# Mutating an antibody Fv against Dps DNA-binding ferritin-like protein

The target is Dps DNA-binding ferritin-like protein: MVTFTASIEQKADPVMDYVICLLNSVTTAHILHLSSRSYSQHKALEAFYTEIGDHVDDFVEAFQGKYGLLTKYPATADLFAEQDPIAYLEYLKTEVTTLRRADGFPQDSELQNITDEIMQLIDSTLYKLKFLA

The starting heavy chain (HC) and light chain (LC), each numbered sequentially: VH: DVQLQESGPSLVKPSQTLSLTCSVTGDSSSIIRLSWIRKFPGNRLEYMGYVKRDGDPYYNPSLKSRISITRDTSKNQYYLDLNSVTTEDTATYYCANYFLDYWGQGTLVTVSA VL: DIVLTQSPATLSVTPGNSVSLSCRASQSVSSRLHWYQQKSHESPRLLIKFASTRLSGIPSRFSGSGSGTDFTLSINSVETEDFGMYFCQQRESKPLTFGGGTKLEIK

Modelled complex:
């Protein structure tokens, strides 16, 4: 078994940042769904938080099978109170794009394929939020 | 790289259970979910379902209570069981990874009295 | 279920000519639409993922376009090795579904 911990700095741990960012997106999207005044946005956000958690599980489990357990999850998480759902998903797209290319982020094809699924879910959700009424 | 190979009987009688095995060799850690797909005579493809690494399955509603997809972690093997088959279940059966970019060779199963 | 309708069912072409294959979805699949090739007695081969992203090792004469409900696979200058079945597949909604296929054959 190969340990990944030797190559990851605590403050600049792109894998942990990626996983935490996406776990937070489950709750954030759920809150935006509950506070939505648009039925179409309500449904798009529901589809997002329902699916994204499975992708995060897929990633973490595949990562840990290759590299060992992720540890040092933060004890607390800051969640947004209210935000424009389009702005939030655009922010999330930027974060995923940046982190997947960072030093210390794995380039294994199956992990990058999972990230492709995540990116396309973000894009599909943005399409629904922007163009469906 | 990962390799997938289907195995099982080529002939099954109506009302019996169709049972197939998918054996995974090579980089088995790259299989996050193992899918089963079938191709009917006439070239129609049907996605049957998957099983996750932890054993949690998803089944196409069209197959509901007839289908079971399981895995044996110690053997790197995945199993398809399809109950109460009819001649309409005659098809070539494939296993594939979740992304459907790695497929087995396929195995033809004929359901006939 | 999202129905994918492929046309034409059969497309006859002389090698060297270019073709376009159509896939229409019964509802939007955004860009979560993929293209497969299947030759006789072979397993399906993924060519294009997410409507337009060609997989490594796939010749540049293959390209995909479209979003929403209407998608096209283009093959510029068809070669003899390209004949076979072509399927589209969507991953927007479960169950995952495939189109009925287009048979590309020699004219």
């Amino acid at each position: 078994m190969v340990t990944f911990t030797a190559s990851i700095e605590q403050k600049a741990d792109p894998v942990m940042d990626y996983v935490i960012c996406l776990l937070n997106s489950v709750t954030t999207a759920h809150i935006l769904h509950l506070s939505s005044r648009s039925y179409s946005q309500h449904k798009a956000l529901e589809a997002f938080y329902t699916e994204i958690g499975d992708h995060v599980d897929d990633f973490v489990e595949a990562f840990q099978g290759k590299y060992g357990l992720l540890t040092k999850y933060p004890a607390t998480a800051d969640l947004f109170a209210e935000q424009d759902p389009i702005a939030y998903l655009e922010y999330l797209k930027t974060e995923v794009t940046t982190l997947r290319r960072a030093d210390g982020f794995p380039q294994d094809s199956e992990l990058q394929n999972i990230t492709d699924e995540i990116m396309q879910l973000i894009d599909s959700t943005l399409y629904k939020l922007k163009f469906l009424a | 790289d990962v390799q997938l190979q289907e195995s099982g009987p080529s002939l099954v009688k109506p009302s019996q259970t169709l049972s197939l095995t998918c054996s995974v060799t090579g980089d088995s850690s790259s299989i996050i979910r193992l899918s089963w797909i079938r191709k009917f005579p006439g070239n129609r493809l049907e996605y049957m379902g998957y099983v996750k690494r932890d054993g949690d399955p998803y089944y196409n509603p069209s197959l509901k209570s007839r289908i079971s997809i399981t895995r044996d972690t110690s053997k790197n093997q995945y199993y398809l069981d399809l109950n109460s088959v009819t001649t309409e279940d005659t098809a070539t059966y494939y296993c594939a990874n979740y992304f459907l970019d790695y497929w087995g060779q396929g195995t033809l199963v004929t359901v006939s009295a | 279920d999202i129905v994918l309708t492929q046309s034409p069912a059969t497309l006859s072409v002389t090698p060297g000519n270019s073709v376009s294959l159509s896939c229409r979805a019964s509802q939007s699949v955004s860009s979560r639409l993929h293209w497969y090739q299947q030759k006789s007695h072979e397993s399906p081969r993924l060519l294009i993922k997410f409507a337009s992203t060609r997989l490594s090792g796939i010749p540049s004469r293959f390209s995909g376009s479209g979003s929403g409900t209407d998608f096209t696979l283009s093959i510029n200058s068809v070669e003899t090795e390209d004949f076979g079945m072509y399927f589209c597949q969507q991953r927007e909604s479960k169950p995952l579904t495939f189109g009925g296929g287009t048979k590309l054959e020699i004219k």

Nothing here is measured at the bench; every structure and outcome is a computed prediction.

## HC Arg33→Tyr

Should we expect HC Arg33→Tyr to boost binding? No, a steep decline is predicted. In the starting design, our baseline, this CDR-H1 arginine forms a salt bridge with target Asp58. Tyrosine has no positive charge to offer, which probably explains why the variant cannot be placed reliably on the target. We keep arginine.

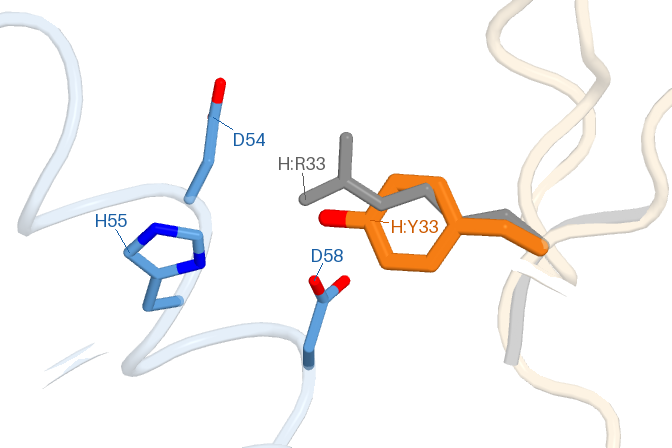
HC Arg33→Tyr is overlaid on the baseline pose near target Asp54, His55 and Asp58, with the old side chain gray, the new one orange and target residues blue. Here and below, any dashes link polar atoms that lie close in one sampled model; the text goes by what most predictions agree on, which may be fewer bonds.

## HC Asp27→Lys / HC Arg33→Tyr / LC Phe50→Leu

What happens to affinity when these mutations arrive together? Predicted affinity falls sharply, and the baseline stands. The pose is uncertain, so we reason from the old contacts. The bridge to target Asp58 is again removed, lysine replaces the acidic partner of target Lys66, and LC position 50 loses the ring lying against target Asp116, Glu117 and Gln120. Since HC Arg33→Tyr suffices for a large loss, we learn little about its companions.

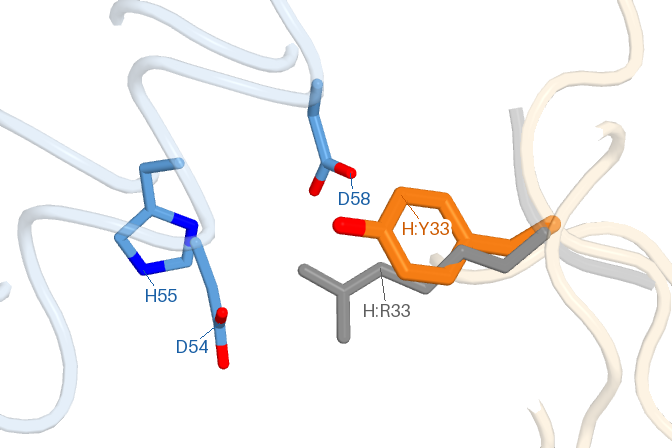
HC Arg33→Tyr is overlaid on the baseline pose beside target Asp54, His55 and Asp58.

## HC Ser29→Gln / HC Tyr98→Ser / LC Phe50→His

What does this trio do to affinity? It reduces it in the prediction, leaving no dependable pose. In the baseline, which we keep, HC Ser29 grazes target Lys66, HC Tyr98 has no consistent target contact, and LC Phe50 rests on the target helix around Glu117. Altered packing or a less well supported CDR-H3 could be responsible.

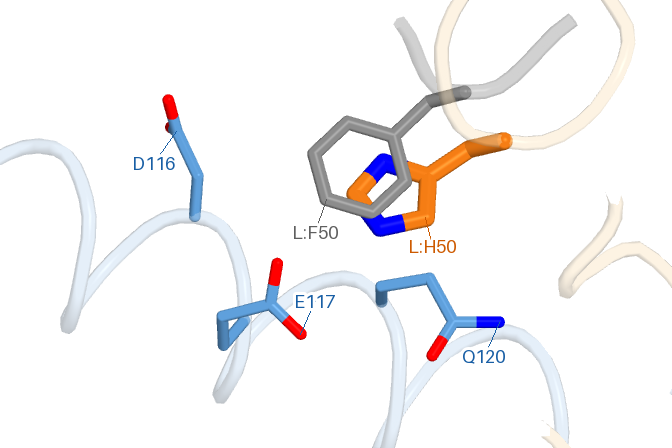
LC Phe50→His is shown with target Asp116, Glu117 and Gln120.

## HC Phe99→Ile / LC Ser31→Asp

Is this pair likely to strengthen binding? No, expect a large decline, with no trustworthy pose. HC Phe99 lies against target Asn113, Ile114 and Glu117, a patch that branched isoleucine may cover poorly. LC Ser31 only brushes target Gln120, but aspartate would bring negative charge toward an acidic helix. Either could hurt, and neither is kept.

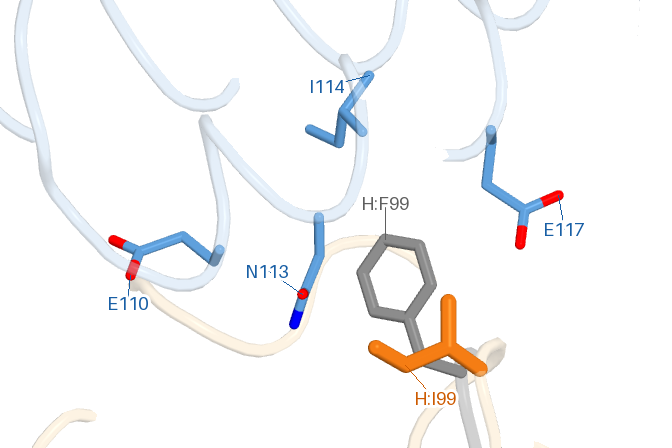
HC Phe99→Ile is superimposed on the baseline pose with target Glu110, Asn113, Ile114 and Glu117.

## HC Ile32→Val / LC Thr53→Arg / LC Leu96→Phe

How does affinity respond to these three mutations? Computed affinity rises greatly, and this variant becomes the baseline. LC Arg53 forms a salt bridge with target Asp116, where threonine made no lasting contact. HC Val32 keeps isoleucine's packing on target Asp58 and Ile114 and adds Glu110. LC position 96 has no stable target contact before or after.

Elsewhere, HC Arg53 meets target Glu61 and HC Asn97 hydrogen-bonds to target Glu110. There are costs: HC Asp27 nears the like-charged target Asp108, HC Lys52 loses its bridge to target Asp54, and Ser30 of each antibody chain loses its packing. The new charge pair and valine's fit plausibly outweigh these, though no mutation is isolated.

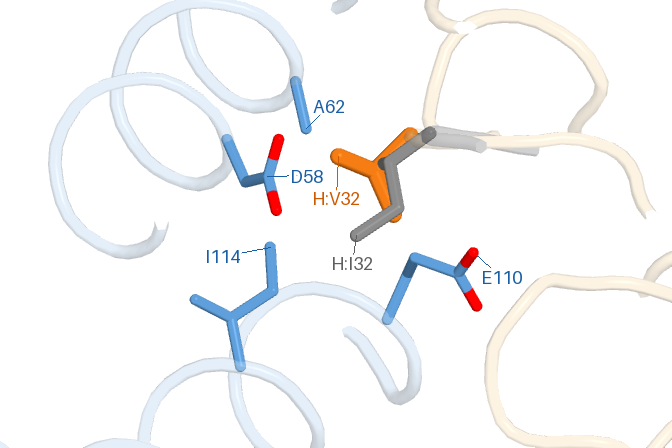
HC Ile32→Val is shown with target Asp58, Ala62, Glu110 and Ile114.

## HC Ser29→Asp / LC Ser30→Val / LC Phe50→Ala

What does this combination do to affinity? It greatly reduces modelled affinity, so the baseline stays. HC Ser29 skims target Ala62, Gly65 and Lys66, LC Ser30 skims target Gln120 and Ser124, and LC Phe50 covers target Asp116, Glu117 and Gln120. With charge and shape changing in three loops and no credible new pose, we cannot assign the loss.

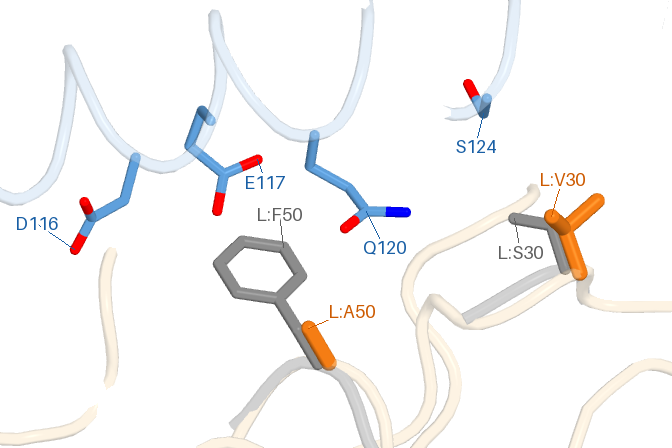
LC Phe50→Ala and LC Ser30→Val are overlaid on the baseline pose with target Asp116, Glu117, Gln120 and Ser124.

## HC Phe99→Met / LC Lys49→Glu / LC Arg53→Lys

Should we expect a boost from this set? No, binding is predicted to weaken severely, and the variant, lacking a settled pose, is dropped. LC Lys49 and LC Arg53 both pair with target Asp116, and the framework lysine also hydrogen-bonds to target Asn113. Glutamate would turn attraction into repulsion, a likely culprit, although losing the arginine or the HC Phe99 ring may contribute.

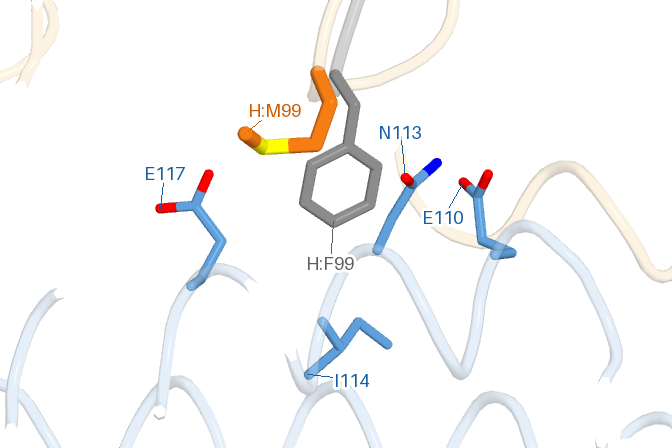
HC Phe99→Met is laid onto the baseline pose beside target Glu110, Asn113, Ile114 and Glu117.

## HC Asp27→Ser

What happens to affinity when HC Asp27 becomes serine? Predicted affinity falls, so aspartate stays. It forms a salt bridge with target Lys66 while sitting near target Asp108. Serine holds on to neither, and HC Val32 also loses touch with target Glu110. The bridge seems worth more than relief from the nearby like charge.

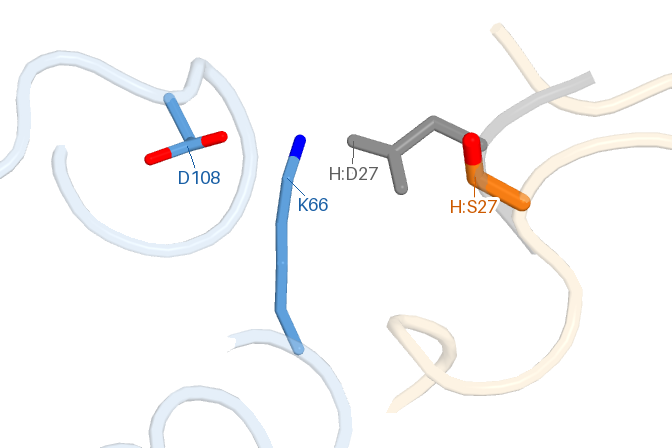
HC Asp27→Ser is shown with target Lys66 and Asp108.

## LC Ser31→Thr

A basic question: what does LC Ser31→Thr do to affinity? It leaves computed affinity about the same, and we retain serine. A glancing contact with target Gln120 becomes a hydrogen bond, while LC Arg53 comes near the like-charged target Arg100. These may cancel, or the bond may simply replace one to water.

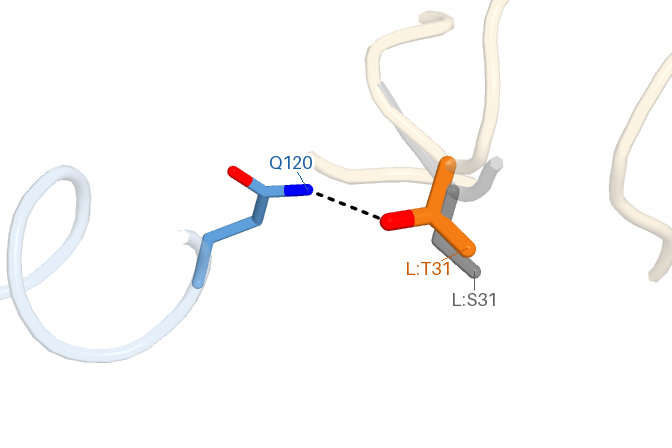
LC Ser31→Thr is shown with target Gln120.

## HC Ser29→Asp / LC Ser30→Val

Should this pair improve binding with LC Phe50 left in place? No, expect another large decline and an unresolved pose; the baseline holds. Both serines touch the target only lightly, so their contacts explain little. We do learn that the pair needs no help from LC Phe50→Ala to do damage.

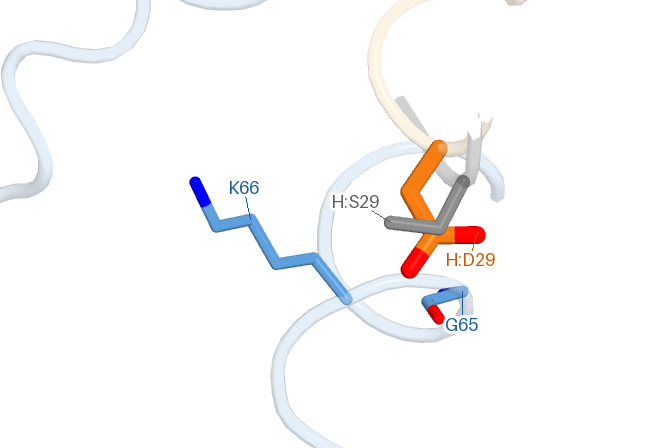
HC Ser29→Asp is overlaid on the baseline pose near target Gly65 and Lys66.

## HC Asp54→Glu / HC Asn97→Asp / LC Lys49→Arg

Where does affinity go with these mutations? It falls steeply in the prediction, which offers no reliable pose, and none is kept. HC Asn97 hydrogen-bonds to target Glu110, so aspartate there would set acid against acid. HC position 54 remains negative beside target Glu61, and arginine may not reproduce the fit of LC Lys49 to target Asn113 and Asp116. Any of these could contribute.

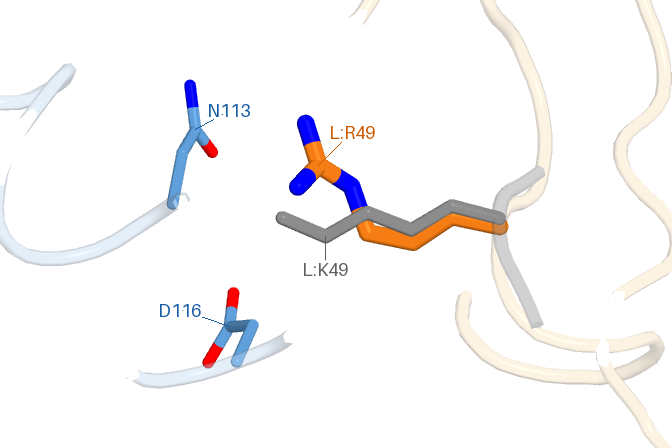
LC Lys49→Arg is superimposed on the baseline pose with target Asn113 and Asp116.

## LC Ser28→Leu / LC Ser30→Val

What do these CDR-L1 mutations do to affinity? They raise predicted affinity, giving a new baseline. Where the serines made little or no contact, both new side chains rest against target Tyr127, and valine also meets target Ser124. Covering an aromatic ring with nonpolar groups is a plausible source of the gain.

HC Ser29 and LC Ser31 also gain hydrogen bonds to target Lys66 and Gln120, respectively, and HC Lys52 regains its bridge, while HC Asn97 and Phe99 let go of target Glu110. Because LC Val30 is tolerated here, suspicion for the earlier losses shifts toward HC Ser29→Asp.

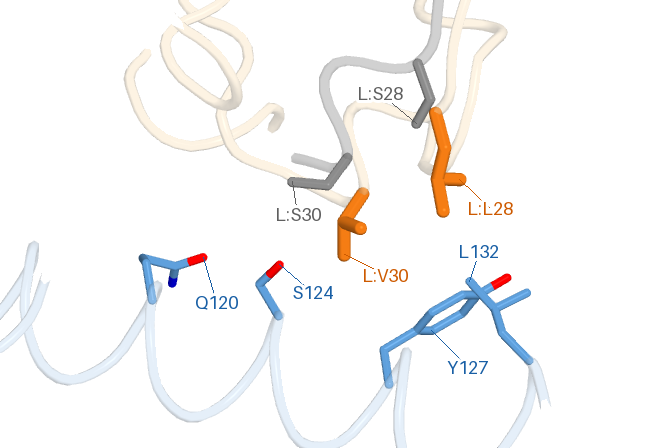
LC Ser28→Leu and LC Ser30→Val are shown with target Gln120, Ser124, Tyr127 and Leu132.

## HC Val32→Ile / LC Val30→Ser

Should restoring these starting residues boost binding? No, a large decline is predicted, so both valines stay. HC Ile32 keeps target Asp58 and Ile114 but loses Glu110, and LC Ser30 merely grazes target Ser124 and Tyr127. HC Ser29 loses its hydrogen bond and HC Arg53 its packing. Small changes apparently affect how neighbouring loops sit, though we cannot divide the blame.

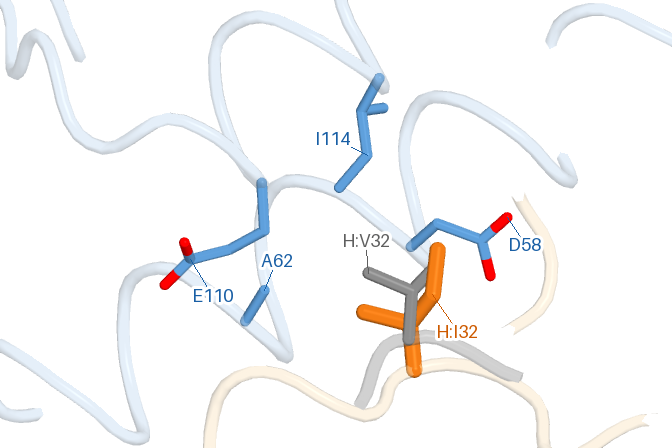
HC Val32→Ile is shown with target Asp58, Ala62, Glu110 and Ile114.

## HC Val32→Arg / HC Arg53→Phe

What happens to affinity when this pair is introduced? Modelled affinity drops sharply, and the baseline is unchanged. HC Arg32 leaves valine's site on target Asp58, Glu110 and Ile114 for target Glu61 and Ala62. HC Arg53 used to lie there, and the phenylalanine replacing it finds no steady partner. LC Leu28 picks up target Leu132, but HC Ser29 loses its hydrogen bond and LC Arg32 its contact with target Leu121. Vacating valine's site may be part of the cost.

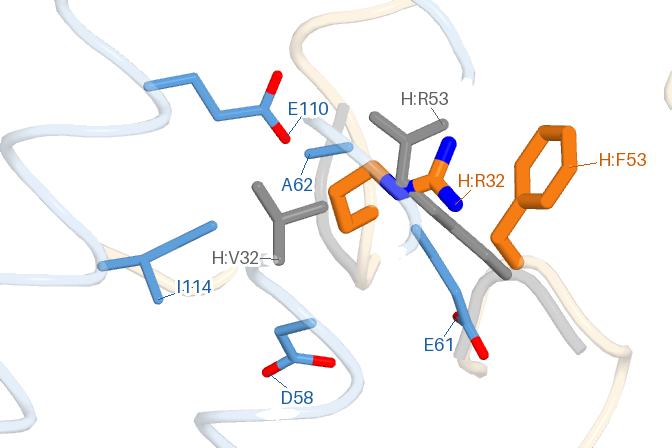
HC Val32→Arg and HC Arg53→Phe are shown with target Asp58, Glu61, Ala62, Glu110 and Ile114.

## LC Phe50→Ala

What does LC Phe50→Ala alone do to affinity? It raises it in the prediction, and we carry it forward. Alanine keeps contact with target Gln120 but gives up Asp116 and Glu117. LC Arg91 now forms a salt bridge with target Glu117, although LC Ser31 loses its hydrogen bond and LC Arg53 approaches target Arg100. Removing the ring may give the acids better access to charged partners. Notice that this mutation previously appeared in a poor variant: a group's result need not apply to each member.

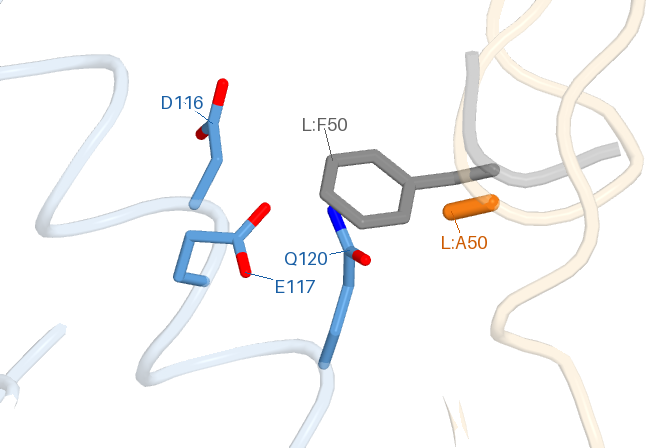
LC Phe50→Ala is shown with target Asp116, Glu117 and Gln120.

## HC Ile32→Val / LC Ser28→Leu / LC Ser30→Val / LC Phe50→Ala / LC Thr53→Arg / LC Leu96→Phe

These mutations make up the best design, confidently placed and predicted to bind far better than the start: VH: DVQLQESGPSLVKPSQTLSLTCSVTGDSSSIVRLSWIRKFPGNRLEYMGYVKRDGDPYYNPSLKSRISITRDTSKNQYYLDLNSVTTEDTATYYCANYFLDYWGQGTLVTVSA VL: DIVLTQSPATLSVTPGNSVSLSCRASQLVVSRLHWYQQKSHESPRLLIKAASRRLSGIPSRFSGSGSGTDFTLSINSVETEDFGMYFCQQRESKPFTFGGGTKLEIK

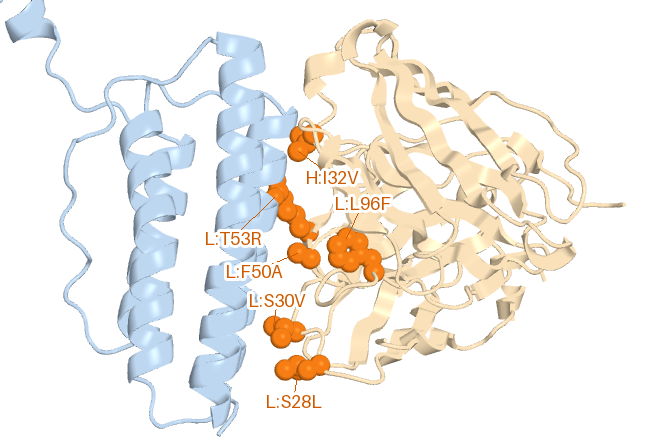
The whole final complex is shown with the target pale blue, the binder pale orange and the mutated side chains as orange spheres.

So what does this target want from a binder? The predictions favor positive side chains facing its acids: HC Arg33 at target Asp58, HC Lys52 at target Asp54, LC Arg32 at target Glu51, LC Lys49 and Arg53 at target Asp116, and LC Arg91 at target Glu117. Target Lys66 and Lys128 take acidic partners, HC Asp27 and LC Glu92.

For packing, they favor compact HC Val32 and aromatic HC Phe99 around target Ile114, aliphatic LC Leu28 and Val30 on target Tyr127, and a small alanine at LC position 50. They argue against removing the salt bridges of HC Asp27 or Arg33. Less certainly, since the evidence comes from combined mutations, they discourage extra bulk at HC position 32 and new acids at HC positions 29 and 97 or LC positions 31 and 49.